Designing a minibinder against a Sphingobacterium DUF7683 domain-containing protein

Target sequence: MKLERVIEVYRKKDECHINSYVINLDAEGILEVLDDLILNEDDWPEEIYDPYYLTESQVERLKPFLTEPLHTDFENNLYELMCYGVE

Starting binder sequence: SALPGSSYVRYRLEGAWMHLRVARVNGKHIPEVEMDVEPEQAEEFLRALVRVASRFGFSDEELEELAEQLEQRYGEEVARVFRELVRRARQ

Every structure and outcome here is a computed prediction, not a laboratory measurement.

Round 1 makes the binder edits Leu13Lys, Ala48Phe and Gln69Arg, at positions with no steady target contact. In the modelled complex, this variant is predicted to bind more favorably than the starting design, and it becomes the running best. Phe48, on helix 1, rests against target Pro51 and Met82, while Lys13 and Arg69 make no steady contact. Binder Ser6 and Tyr8 gain backbone hydrogen bonds with target Glu87 and Gly85, though binder Tyr11 loses target Glu80. The new ring probably helps by covering a nonpolar patch, but no edit is tested alone.

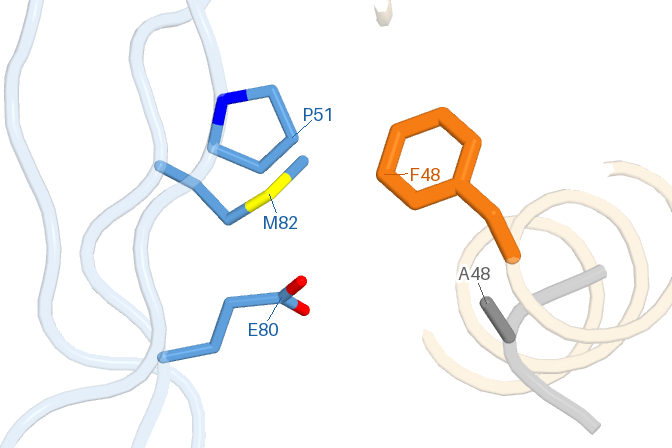
Ala48Phe, with the old side chain in gray, the new one in orange, and target Pro51, Glu80 and Met82 in blue. These views use one predicted model apiece and draw its polar contacts as dashes; the text follows the consensus of the predictions, so the two can differ.

Round 2 tries Ala2Leu and Arg12Lys. Ala2 grazes target Glu4, while Arg12 lies against target Asp42 and bonds through its backbone to target Asn40. With these edits, predicted affinity slips, and neither is kept. Leu2 finds no steady partner, but Lys12 retains the arginine's contacts and adds a salt bridge to Asp42, so the contacts do not explain the loss.

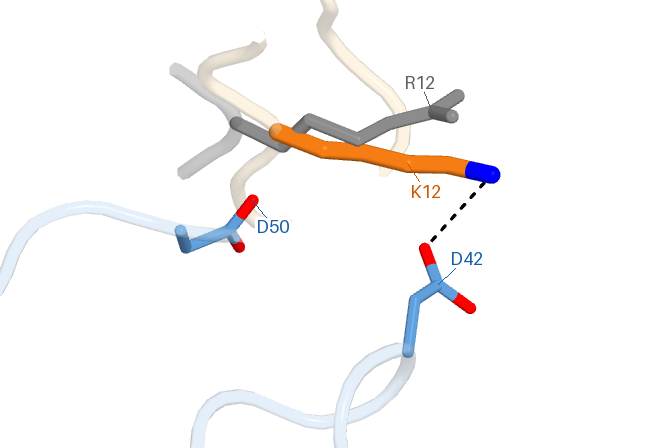
Arg12Lys beside target Asp42 and Asp50.

Round 3 combines Leu3Tyr, Phe48Asp and Val52Ile. Leu3 rests on target Tyr84, Phe48 covers target Pro51 and Met82, and Val52 brushes target Tyr10 and Met82. The variant is predicted to be a far weaker binder than the running best, with no reliable placement on the target. Putting a carboxylate against a nonpolar patch is a likely cost, though the other edits may contribute.

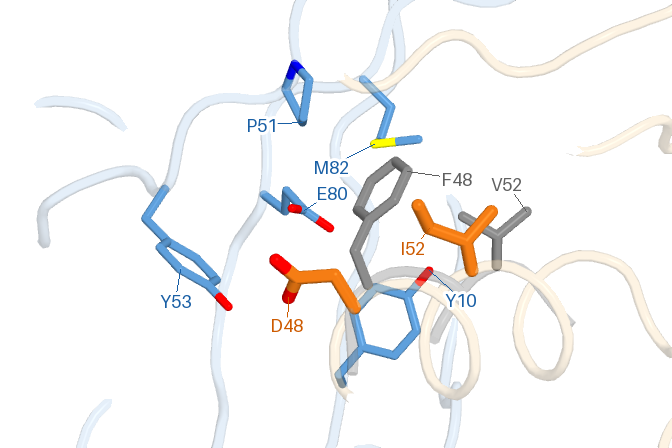
Phe48Asp and Val52Ile overlaid on the earlier pose, with target Tyr10, Pro51, Tyr53, Glu80 and Met82.

Round 4 makes Val9Thr and Tyr11Phe in strand 1, where Val9 touches target Tyr84 and Tyr11 touches target Pro51. With both in place, the running best is predicted to be outperformed, and the pair carries forward. Thr9 contacts target Met82 as well as Tyr84, and hydrogen bonds to the backbone of target Cys83. Phe11 stays on Pro51, and binder Phe56 now meets Tyr84. Threonine keeps valine's strand-friendly branched shape while offering a hydroxyl to the target backbone, which may account for part of the pair's gain.

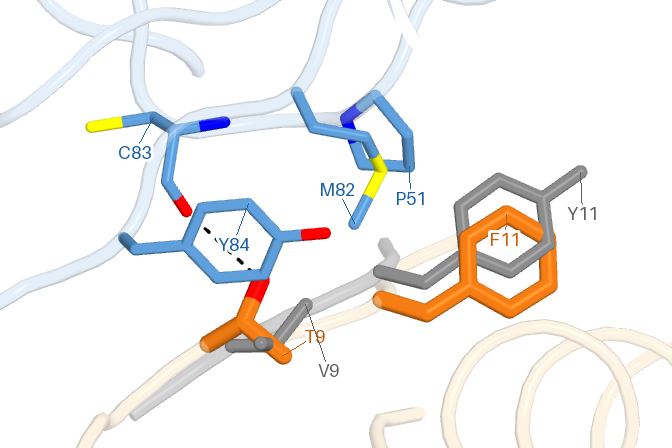
Val9Thr and Tyr11Phe with target Pro51, Met82, Cys83 and Tyr84.

Round 5 introduces Ser7Val, Ala89His and Gln91Asn. Ser7 only skims target Gly85 and Val86, Ala89 grazes target Asp14, and Gln91 has no steady partner. The variant is predicted to bind more favorably than the running best and replaces it. Val7 sits against target Tyr84. His89, on helix 3, leans on target Cys16 and hydrogen bonds to the backbone of target Glu15, while Asn91 just reaches Asp14. Binder Arg12 also gains a bond to the backbone of target Glu41. The benefit plausibly comes from turning glancing contacts into closer ones, at position 7, position 89 or both.

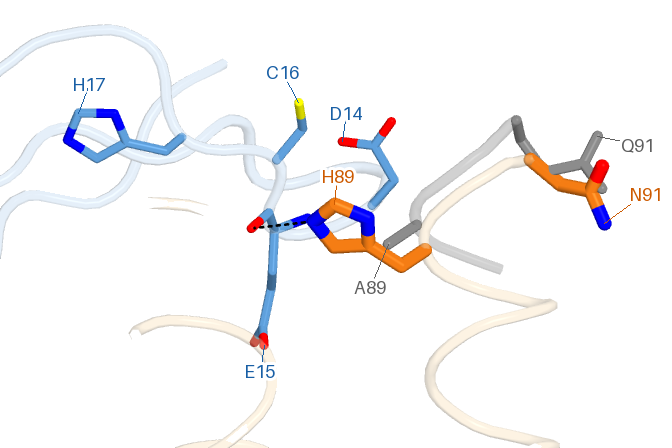
Ala89His and Gln91Asn with target Asp14, Glu15, Cys16 and His17.

Round 6 tests Arg10Leu, Arg51Val and Arg55Trp. Arg10 forms salt bridges with target Asp43 and Asp50 and lies on target Tyr49. Arg51 pairs with target Glu15 and Glu80 and hydrogen bonds to target Tyr10 and Tyr53. Arg55 pairs with target Glu8, touches target His17 and bonds to target Ser20. Predicted affinity falls sharply, and no dependable complex emerges. The uncharged replacements probably leave these acidic groups without partners.

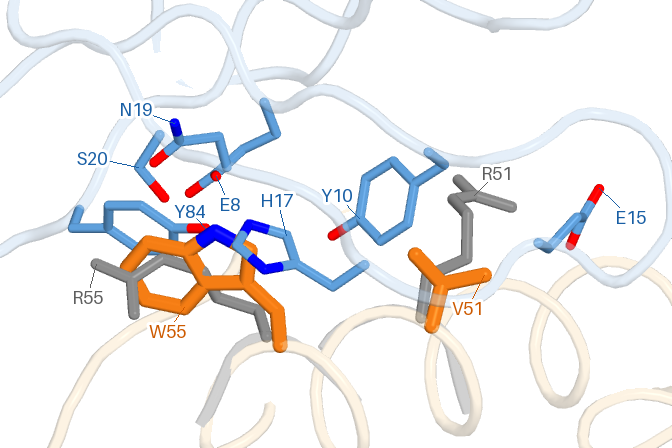
Arg55Trp and Arg51Val overlaid on the earlier pose, with target residues including Glu8, Tyr10, Glu15, His17 and Ser20.

Round 7 pairs Ser6Lys with Arg10Asn. Ser6 bonds backbone to backbone with target Glu87, and Arg10 bridges target Asp43 and Asp50. The variant is a weaker predicted binder than the running best and is dropped. Lys6 keeps the backbone bond and lies against Glu87, but Asn10 only brushes target Tyr49, Asp50 and Pro51. A short, neutral amide cannot replace the salt bridges, which likely outweighs the added contact.

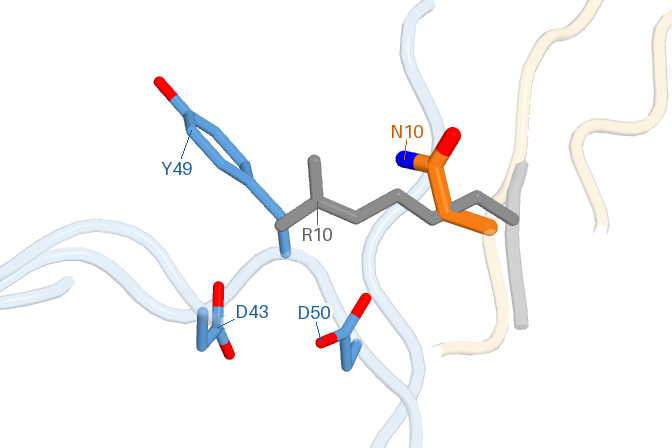
Arg10Asn with target Asp43, Tyr49 and Asp50.

Round 8 makes Ser6Thr, Arg10Tyr and Arg47Gln. Ser6 and Arg10 have the contacts just described, and Arg47 forms a salt bridge with target Glu15. The running best is expected to remain the better binder. Thr6 preserves the backbone bond, but Tyr10 and Gln47 make only faint contact. Lost charge pairing is again the likely reason, and an aromatic ring at position 10 does not appear to make up for it.

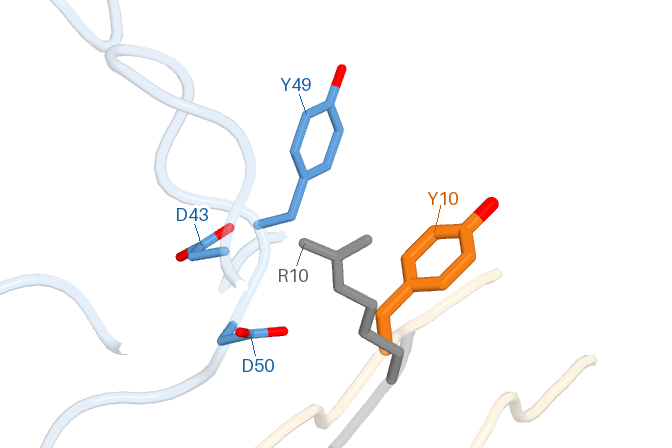
Arg10Tyr with target Asp43, Tyr49 and Asp50.

Round 9 tries Val7Ser, Tyr8Leu and Phe48Ala. Val7 touches target Tyr84, the Tyr8 backbone pairs with target Gly85, and Phe48 covers target Pro51 and Met82. The variant is computed to bind far less favorably than the running best and has no convincing bound position. Reverting positions 7 and 48 to small residues probably removes useful nonpolar packing, although the share due to Leu8 is unknown.

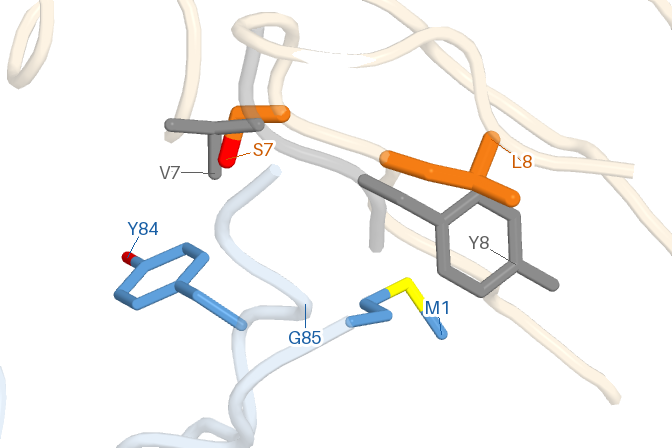
Tyr8Leu and Val7Ser overlaid on the earlier pose, with target Met1, Tyr84 and Gly85.

Round 10 brings Phe11Ser, Glu14Asn and Glu38Pro. Phe11 rests on target Pro51, and neither glutamate has a steady target contact. Computed affinity is roughly preserved, and the running best stays. Ser11 still touches Pro51, suggesting that a ring is dispensable here. The backbones of binder Asn14 and Gly15 bond to target Asp42, while binder Arg12 loses its links to target Glu41 and Asp50, so gains and losses may cancel.

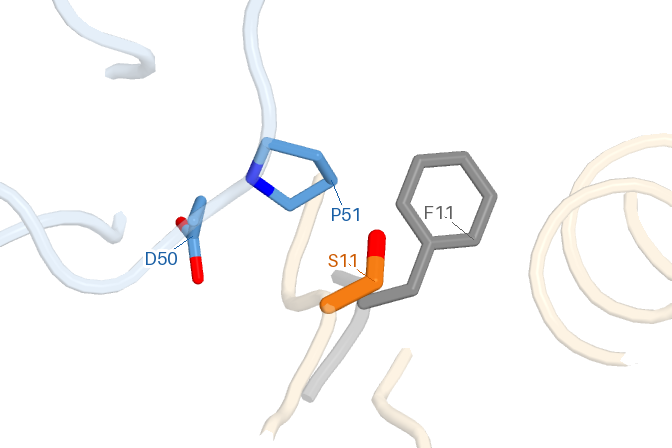
Phe11Ser with target Asp50 and Pro51.

Round 11 combines Arg12Tyr, Arg47Val and Asn91Gly. Arg12 pairs with target Asp50 and bonds to the target Glu41 backbone, Arg47 pairs with target Glu15, and Asn91 grazes target Asp14. The variant is predicted to be a much weaker binder, and its placement is uncertain. Removing positive charge opposite separate acidic loops may be responsible. The Arg12 contacts alone seem an incomplete explanation, since round 10 loses them with little net effect.

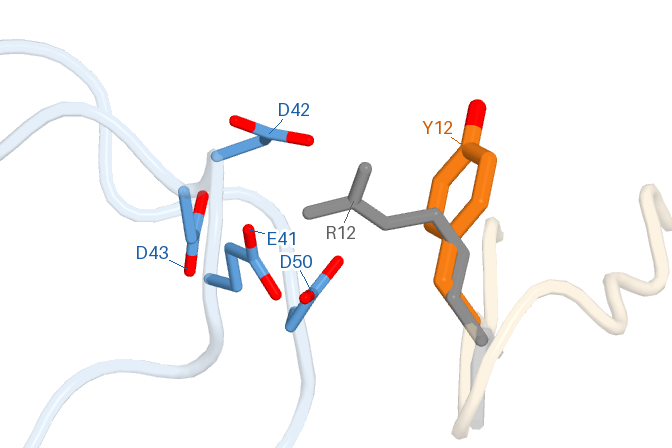
Arg12Tyr overlaid on the earlier pose, with target Glu41, Asp42, Asp43 and Asp50.

Round 12 joins Tyr8Trp to Phe11Ser and Glu14Asn. Tyr8 meets target Gly85 through its backbone, Phe11 touches target Pro51, and Glu14 has no steady partner. The running best is about matched in predicted binding, and the edits are not kept. Trp8 holds the backbone bond and lies against target Met1 and Gly85, while Ser11 and Asn14 behave as in round 10. The larger ring apparently adds contact without adding much benefit.

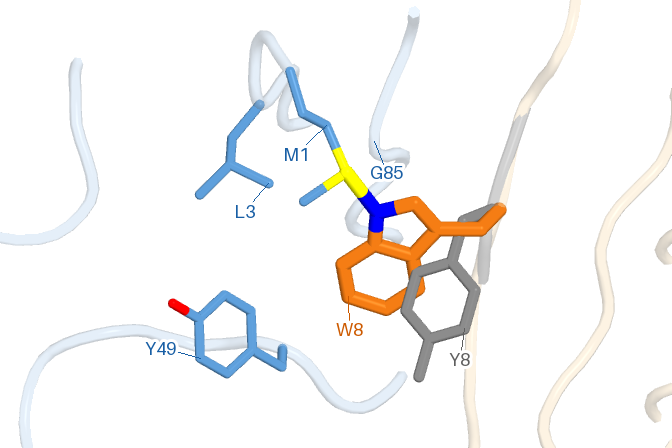
Tyr8Trp with target Met1, Leu3, Tyr49 and Gly85.

Round 13 tests Val7His, Tyr8Ser and Arg55Phe. Val7 and Tyr8 run along target Tyr84 and Gly85, and Arg55 engages target Glu8, His17 and Ser20. The variant is expected to bind far less favorably than the running best, and its model leaves no trustworthy contacts to read. Phenylalanine cannot supply arginine's salt bridge or side-chain hydrogen bond, and the other edits may also loosen strand 1.

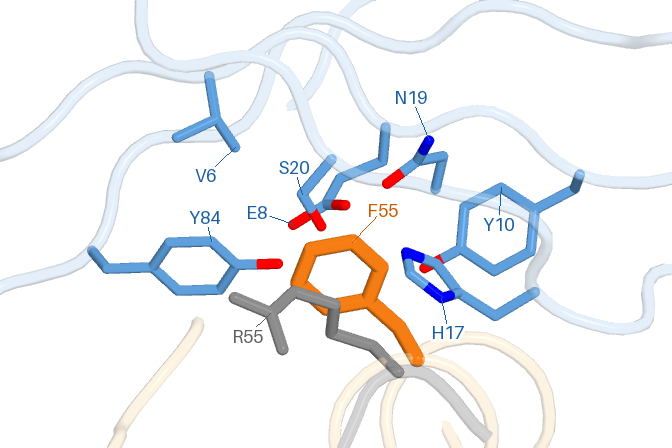
Arg55Phe overlaid on the earlier pose, with target residues including Glu8, Tyr10, His17, Ser20 and Tyr84.

Round 14 makes Tyr8Phe, Arg51Glu and His89Phe. Tyr8 pairs with target Gly85, Arg51 bridges target Glu15 and Glu80, and His89 contacts target Glu15 and Cys16. Predicted affinity drops steeply, and the binder cannot be placed with confidence. Phe8 removes only a hydroxyl, so likelier causes are repulsion between Glu51 and the target glutamates, and loss of the histidine's hydrogen bond.

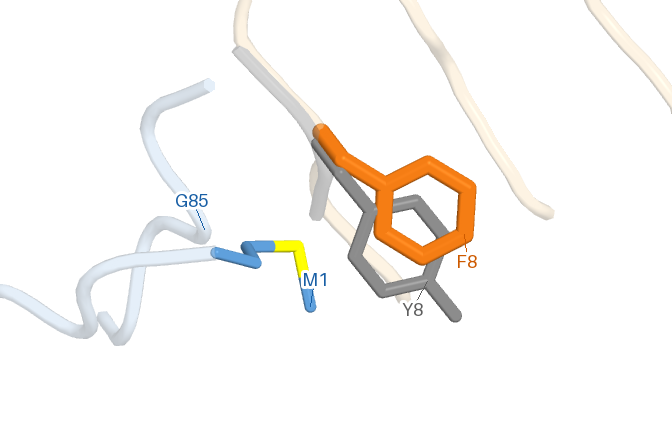
Tyr8Phe overlaid on the earlier pose, with target Met1 and Gly85.

Round 15 tries Tyr8Glu, Arg51Lys and Arg55Ala. Tyr8 lies by target Gly85, while the arginines pair with target Glu8, Glu15 and Glu80. The variant is a far weaker predicted binder than the running best, with no reliable pose. Ala55 removes a positive charge and Glu8 on the binder adds a negative one, both probably unwelcome near an acidic surface. Lys51 keeps its charge but may not reproduce arginine's spread of hydrogen bonds.

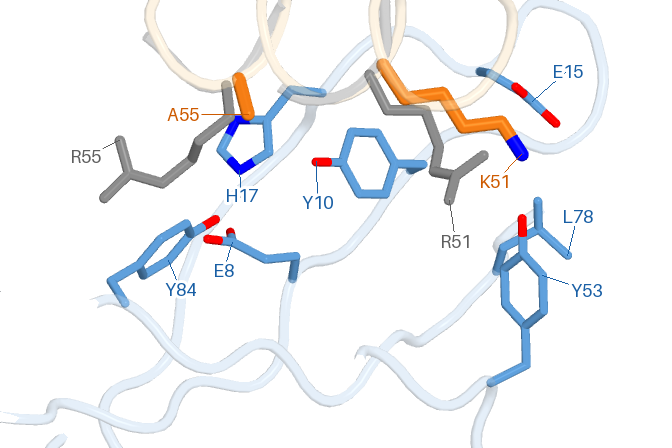
Arg51Lys and Arg55Ala overlaid on the earlier pose, with target residues including Glu8, Tyr10, Glu15, His17 and Tyr53.

Round 16 combines Arg21Asp, Arg51Lys and Arg55Met. Arg21, on strand 2, forms a salt bridge with target Glu87, and Arg51 and Arg55 hold the same glutamates as before. The running best is predicted to be the better binder by a wide margin, and the variant's bound position is unresolved. Asp21 may repel Glu87, and methionine offers length without charge. The cost of Lys51 itself remains unknown, because it appears only alongside the loss of Arg55.

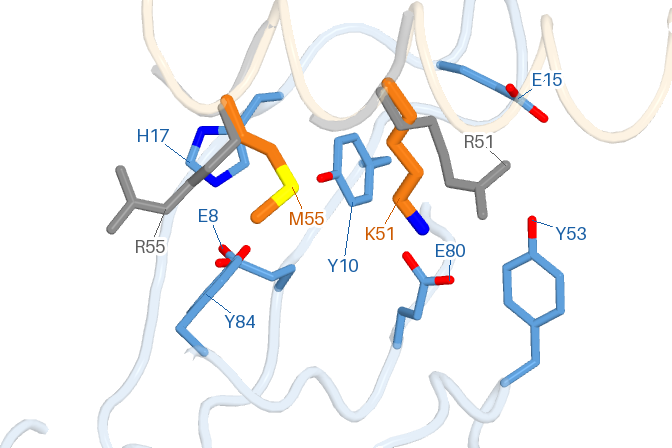
Arg55Met and Arg51Lys overlaid on the earlier pose, with target residues including Glu8, Glu15, His17, Tyr53 and Glu80.

The best design overall comes from round 5 and carries Ser7Val, Val9Thr, Tyr11Phe, Leu13Lys, Ala48Phe, Gln69Arg, Ala89His and Gln91Asn. It has a confidently modelled interface and is predicted to bind far better than the start.

Final sequence: SALPGSVYTRFRKEGAWMHLRVARVNGKHIPEVEMDVEPEQAEEFLRFLVRVASRFGFSDEELEELAERLEQRYGEEVARVFRELVRRHRN

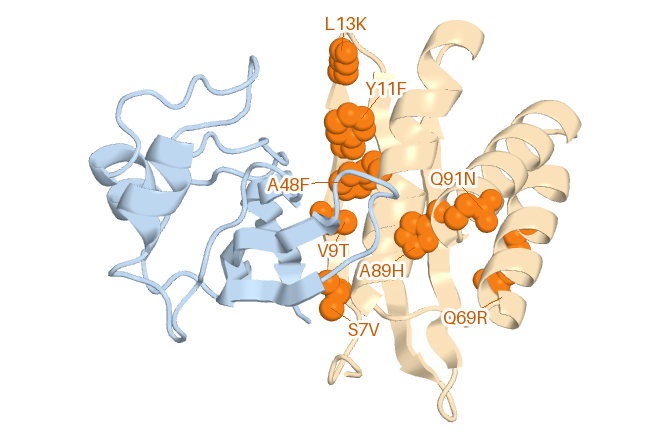
The whole final complex, with the target in pale blue, the binder in pale orange, and side chains that differ from the start as orange spheres.

Against this target, the predictions favor arginines facing the acidic residues: binder Arg10 at target Asp43 and Asp50, Arg51 at target Glu15 and Glu80, and Arg55 at target Glu8, supported by binder Arg12, Arg21 and Arg47. Every variant replacing one of these fares worse, although always in company with other edits.

They also favor nonpolar cover, with binder Phe48 on target Pro51 and Met82 and binder Val7 on target Tyr84. Hydrogen bonds to the target backbone complete the interface, from the binder backbone at positions 6 and 8 and from side chains that both pack and bond, Thr9 and His89. Binder position 11 tolerates serine, and position 8 tolerates tryptophan. The predictions argue against neutral or acidic replacements for the interface arginines, against small or charged residues at position 48, and against assuming that lysine can stand in for arginine.